# Fitting a helical minibinder to an ESX-1 secretion-associated protein

A surface that mixes hydrophobic side chains with polar and charged groups poses a double problem: a partner must cover the oily patches without stripping polar atoms of their hydrogen bonds. The ESX-1 secretion-associated protein of *Nocardia camponoti* presented such a site, largely helical, to a 66-residue minibinder. However plausible, the structures and binding effects described here were predicted, not measured.

Target sequence: MAVGDSAVSQMWGAVNSGQLEINPESAREVASAYFRFAQQCDGWLNNARELTQISGFGGIESAKQLQHGFATKASDLIDVLLQLKSATLSMAQAHLTAADILGEEDSLNAAAIKAVGQ

Starting binder: EEEEEEGETEEEREERKRKKMKKFLISPYNFFKKEVFDALDDKGLTDIIGDDVKEALDGLYEVIKK

At each step, a script changed the working design, meaning the best binder so far, and the result was compared with that design.

## 1. F31E and G59K

In the binder's first helix, F31 rested against target A7; G59, in the second, had no lasting target contact. With F31E and G59K, the binder outperformed the start in silico by a wide margin and became the working design.

E31 hydrogen-bonded to target S6 and lay against A7 and Q10, while binder E35 gained a hydrogen bond to the backbone of target A7. K59 formed no stable contact. Glutamate may have suited this partly polar edge better than an aromatic ring, but neither change was tested alone.

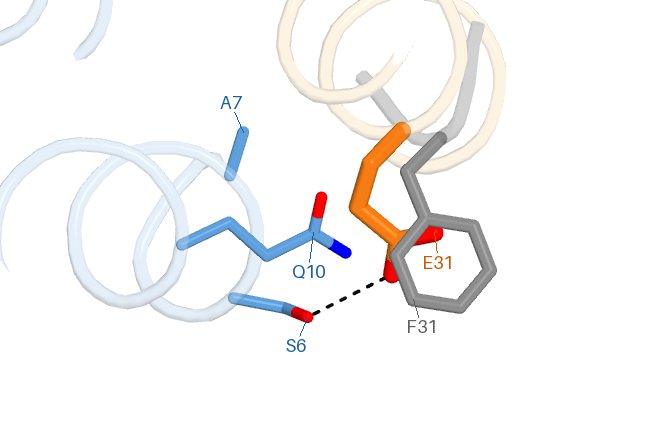
F31E beside target S6, A7 and Q10, with the old side chain gray, the new one orange and target residues blue. The close-ups each come from a single predicted structure, whose polar contacts are dashed; the text goes by what most predictions agree on, which may be fewer bonds.

## 2. V36F and L45K

Binder V36 touched target L84, and binder L45 lay among target K73, D76, L77 and V80. The combination of V36F and L45K severely underperformed in silico and was discarded.

F36 added target V80, while K45 hydrogen-bonded to the backbone of target K73 but left D76 and V80. Crowding by the ring or a charge beside hydrophobic residues could have been responsible.

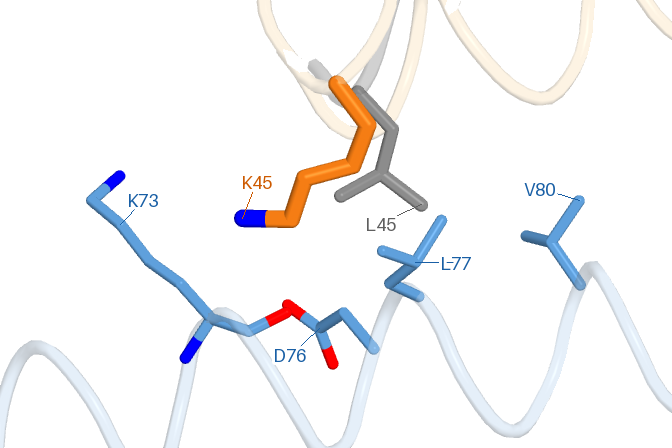
L45K with target K73, D76, L77 and V80.

## 3. L45I and L57F

L45I altered the leucine on that same patch, and L57F enlarged one touching target F37. In silico, the variant performed on a par with the working design, which was retained.

I45 held target L77 and V80 but lost K73 and D76; F57 still met target F37. Both substitutes apparently preserved enough hydrophobic contact.

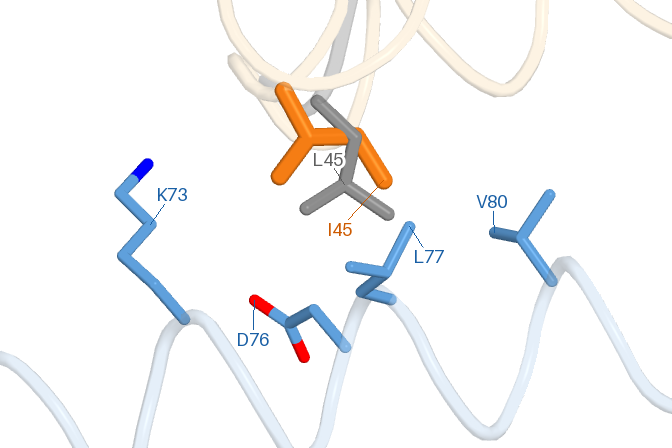
L45I with target K73, D76, L77 and V80.

## 4. A39D and L60W

Binder A39 sat against target V3, and binder L60 against target A33 and Y34. Introducing A39D and L60W made the design underperform greatly in silico, and both were dropped.

The binder could not be placed reliably, so no contacts explained the loss. A carboxylate facing valine and an oversized indole were both plausible causes.

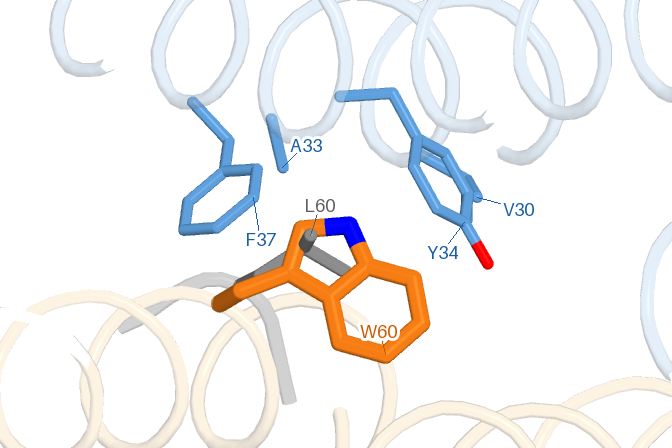
L60W with target V30, A33, Y34 and F37.

## 5. V53A

V53A shortened a side chain that leaned on target W44. The computed result was essentially unchanged, and valine stayed.

A53 only grazed target F37 and W44. Close packing here seemed dispensable, perhaps because neighbouring binder residues also covered the tryptophan.

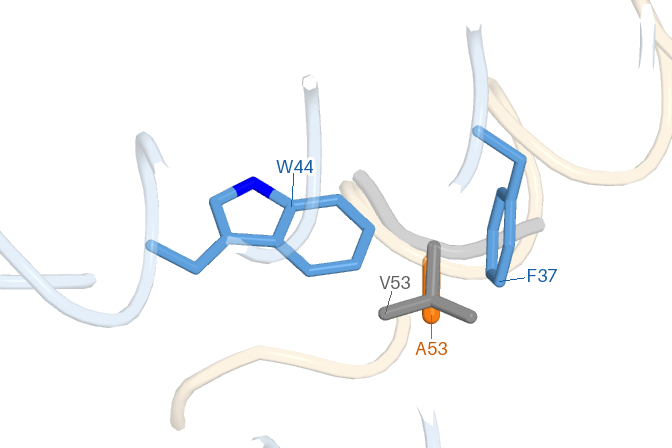
V53A beside target F37 and W44.

## 6. Y29F and E31L

Binder Y29 brushed target Y34, while binder E31 hydrogen-bonded to target S6 and touched A7 and Q10. Y29F with E31L underperformed in silico and was set aside.

F29 made only glancing contacts. L31 touched target S6 and A7 without the hydrogen bond, and binder E35 lost its bonds to the backbone of target G4 and D5. These losses or the missing tyrosine hydroxyl might have mattered; the pairing left the cause open.

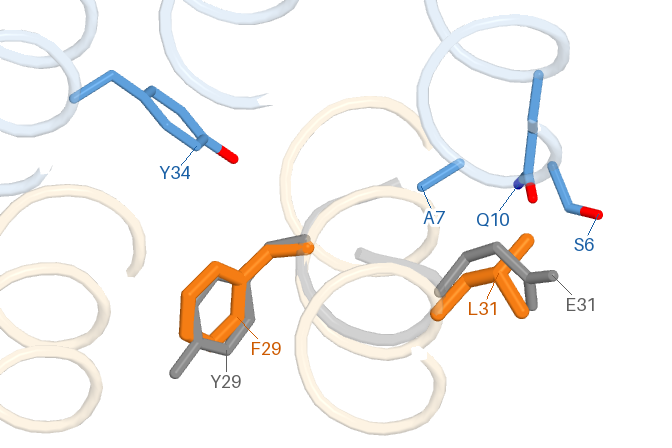
E31L and Y29F with target S6, A7, Q10 and Y34.

## 7. L40A and L45G

L40A trimmed a leucine that scarcely reached target V80, and L45G removed the side chain spanning target K73, D76, L77 and V80. The resulting binder underperformed in silico, so both leucines remained.

A40 settled against target V80, but G45 had no persistent partner, and binder I49 lost target W44. Reduced packing or a helix loosened by glycine could account for the decline.

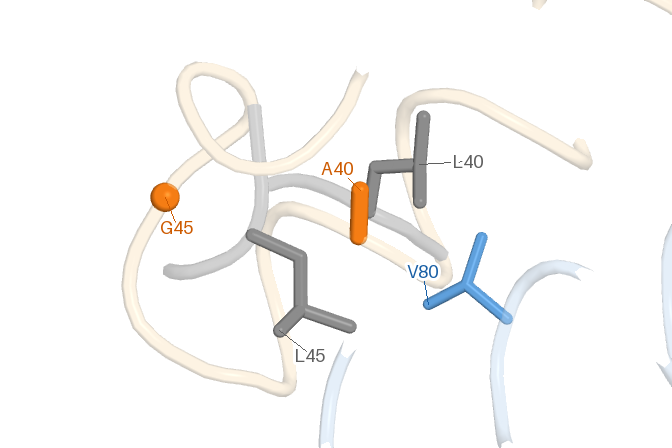
L45G and L40A near target V80, with the old binder laid onto the new pose.

## 8. F32V and K43E

Binder F32 nestled among target Y34, F37, A87, T88 and M91. Binder K43 touched target D76 and made a backbone hydrogen bond to target K73. Together, F32V and K43E underperformed drastically in silico and were rejected.

No dependable model of the complex emerged. Valine may have left a hydrophobic hollow unfilled, and glutamate may have repelled target D76, but these effects could not be separated.

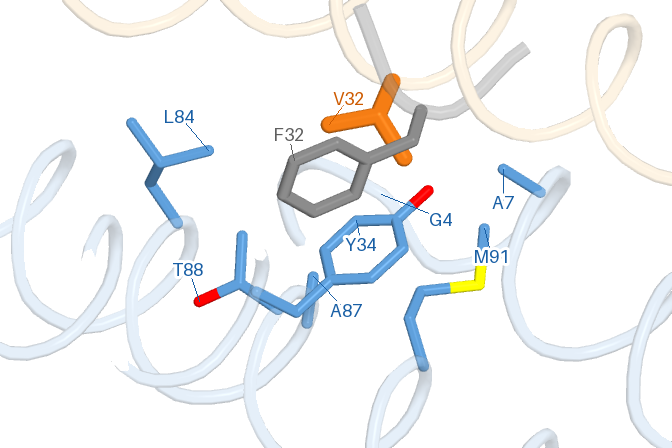
F32V amid target G4, A7, Y34, L84, A87, T88 and M91.

## 9. I48G

I48G deleted a side chain lying against target K73. The variant roughly matched the working design in silico and was not adopted.

G48 kept no regular contact with the target, suggesting that packing against this flexible lysine had contributed little.

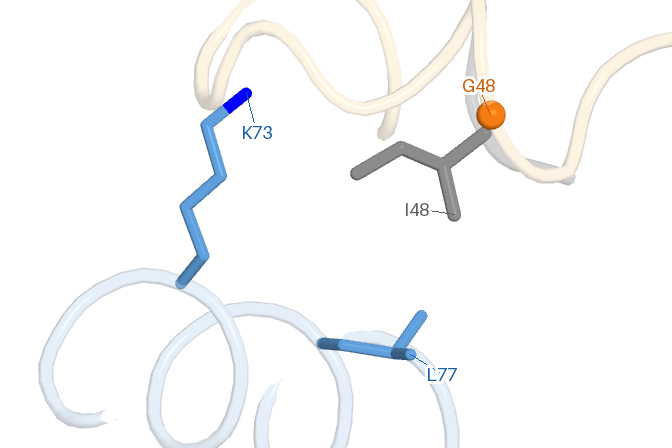
I48G near target K73 and L77.

## 10. E35Q and L45A

Binder E35 hydrogen-bonded to the backbone of target G4 through A7, while binder L45 covered the patch around target L77. E35Q with L45A made little difference in silico, and the working design stood.

Q35 kept those bonds except the one to target D5, probably because an amide can also accept hydrogen bonds from the start of a helix. A45 merely skimmed target L77 and V80. Compensation may have come from binder L40, now against target V80, and a salt bridge between binder K43 and target D79.

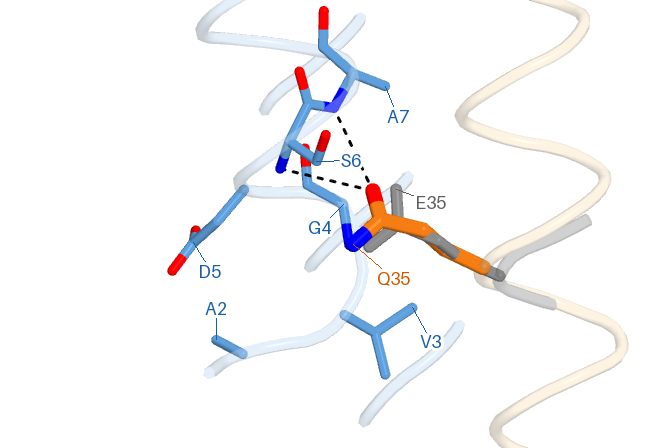
E35Q alongside target A2 through A7.

## 11. F24Y and I49S

Binder F24 contacted target Q19, and binder I49 bridged target W44 and L77. Carrying F24Y and I49S, the design underperformed in silico and went no further.

Y24 retained its partner, whereas S49 lost target W44 and hardly reached L77. A small polar residue in a hydrophobic spot was the likelier cause, although it was not isolated.

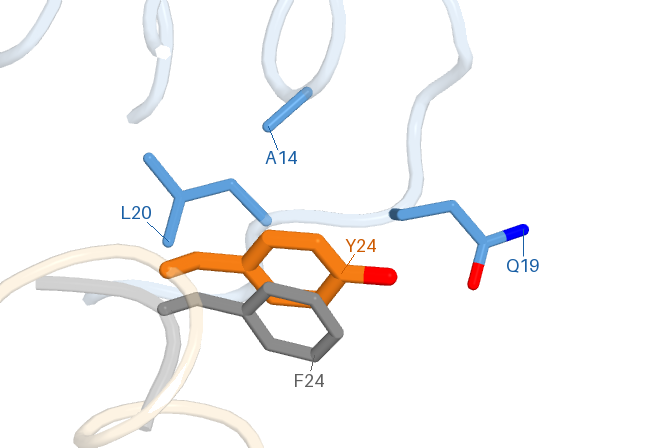
F24Y with target A14, Q19 and L20.

## 12. M21A and L25Q

Binder M21 lay on target I22 and S26, and binder L25 on the target's loop residues L20 and I22. M21A with L25Q outperformed the working design in silico, and both were carried forward.

A21 only brushed the loop. Q25 kept target L20 and reached H95, while binder F24 gained target A14 and binder F32 traded target Y34 and M91 for A7 and L84. Glutamine may have suited the histidine's polar surroundings, or the smaller alanine may have let the helix resettle.

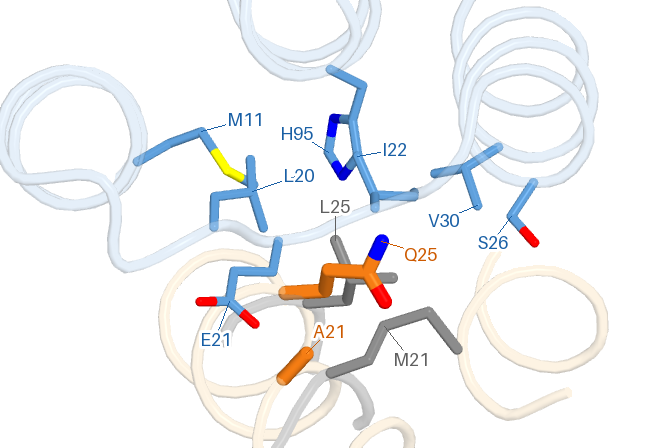
L25Q and M21A with target residues including L20, E21, I22, S26 and H95.

## 13. Q25I and D52P

Binder Q25 now touched target L20 and H95, and binder D52 rested on target W44. In silico, Q25I with D52P underperformed heavily, and neither was kept.

I25 lost target H95, while P52 still met target W44. Proline lacks a backbone NH and may have disturbed the second helix, though losing glutamine could also have contributed.

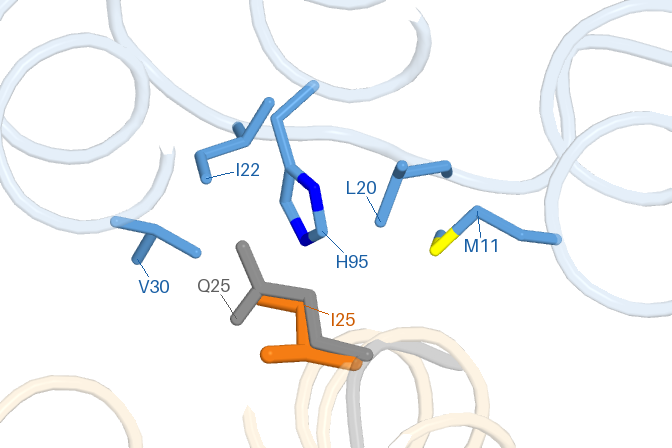
Q25I with target M11, L20, I22, V30 and H95.

## 14. E31L

E31L, this time alone, replaced the glutamate that hydrogen-bonded to target S6 and touched A7. Predicted performance held about level, and glutamate remained.

L31 touched both residues without the hydrogen bond, which therefore seemed unnecessary in this design. The gain in step 1 may have owed more to removing phenylalanine or adding K59, and the loss in step 6 to Y29F or the combination.

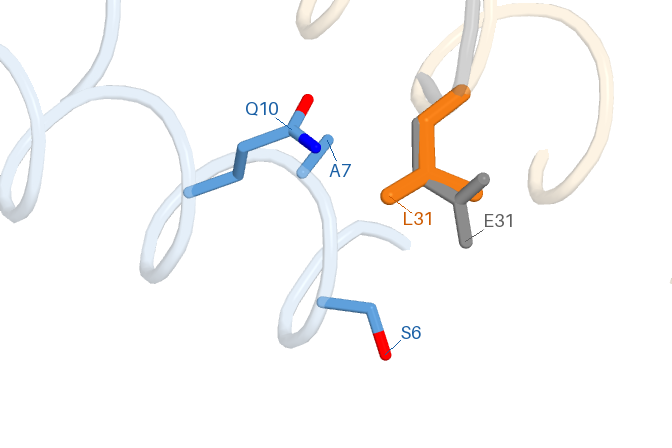
E31L beside target S6, A7 and Q10.

## 15. Q25L and V36I

Q25L restored leucine where glutamine met target L20 and H95, and V36I enlarged the valine on target L84. This pair underperformed in silico and was abandoned.

L25 added target I22 and I36 added target F37, although binder F24 lost target A14. The extra contacts did not explain the outcome. A preference for glutamine at binder position 25 or limited room at 36 would each fit the earlier steps.

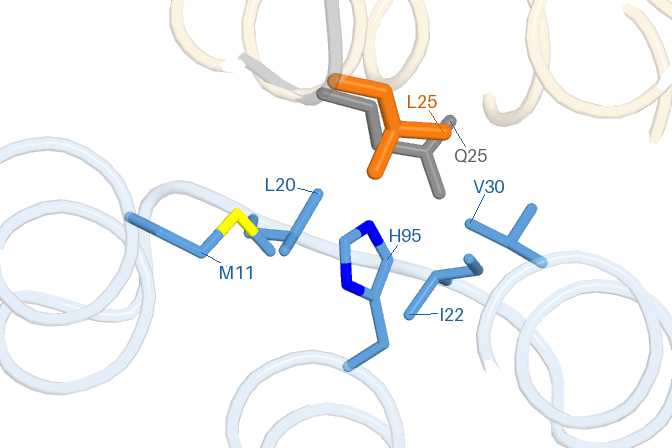
Q25L with target M11, L20, I22, V30 and H95.

## 16. I49V and V53K

Binder I49 and V53 both touched target W44, with the isoleucine also on target L77. After I49V and V53K, the design fared much as before in silico, so neither was adopted.

V49 kept target L77 but lost W44, while K53 lay against that tryptophan. Valine presumably preserved enough hydrophobic character, and lysine could offer its hydrocarbon stem while leaving its charge in water.

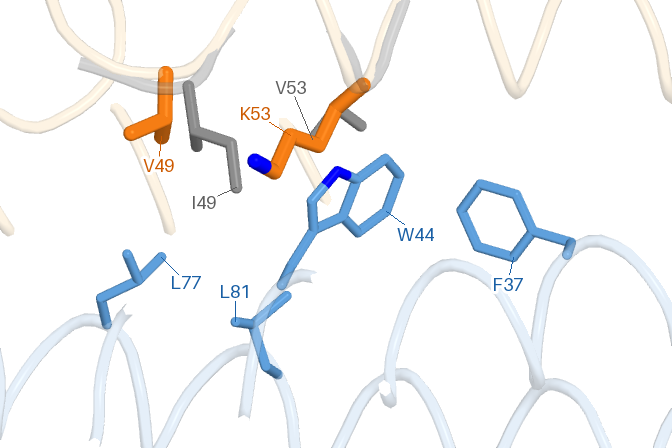
I49V and V53K with target F37, W44, L77 and L81.

## 17. P28I

Binder P28, within the first helix, contacted target Q10 and M11. P28I outperformed the working design in silico and was kept.

I28 held both partners and reached target M91. Binder F24 gained target M11, binder Q25 hydrogen-bonded to target H95, and binder K17 formed a salt bridge with target E21, although binder S27 lost its hydrogen bond to target Q10. Isoleucine probably supplied both fuller hydrophobic packing and a more regular helix.

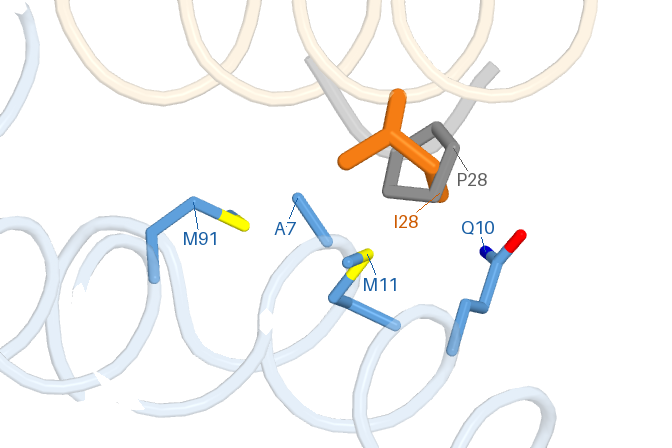
P28I with target A7, Q10, M11 and M91.

## The resulting design and the target's preferences

The best design combined M21A, L25Q, P28I, F31E and G59K. It far outperformed the start in silico, with a confidently predicted interface.

Final binder: EEEEEEGETEEEREERKRKKAKKFQISIYNEFKKEVFDALDDKGLTDIIGDDVKEALDKLYEVIKK

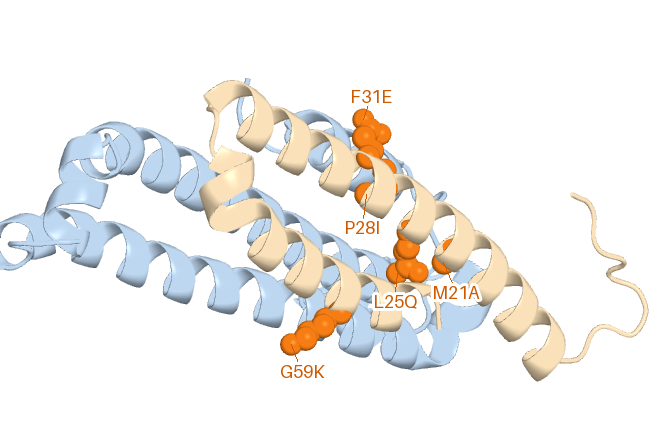
The final complex, with the target pale blue, the binder pale orange and side chains differing from the start as orange spheres.

The predictions favored a hydrophobic face spread over both binder helices. In the first, I28 lay against target M11 and M91, F32 against target L84, A87 and M91, and the compact V36 against target L84. In the second, L45 and I49 covered the region around target L77, A56 and L57 met target F37, and L60 and I64 met target Y34. Among these, only isoleucine at 28 was shown to help on its own.

At the edges, the models favored a hydrogen-bond acceptor, glutamate or glutamine, at binder position 35 and glutamine at 25 near target H95, paired with alanine at 21. Binder position 31 accepted glutamate or leucine, 45 tolerated isoleucine or alanine, 49 tolerated valine, and 48 and 53 were permissive.

The predictions disfavored binders with a smaller residue at 32, more bulk at 36 or 60, acidic residues at 39 or 43, lysine or glycine at 45, serine at 49, phenylalanine at 29 or proline at 52. Each of these came paired with another change, so they remained cautions rather than established causes.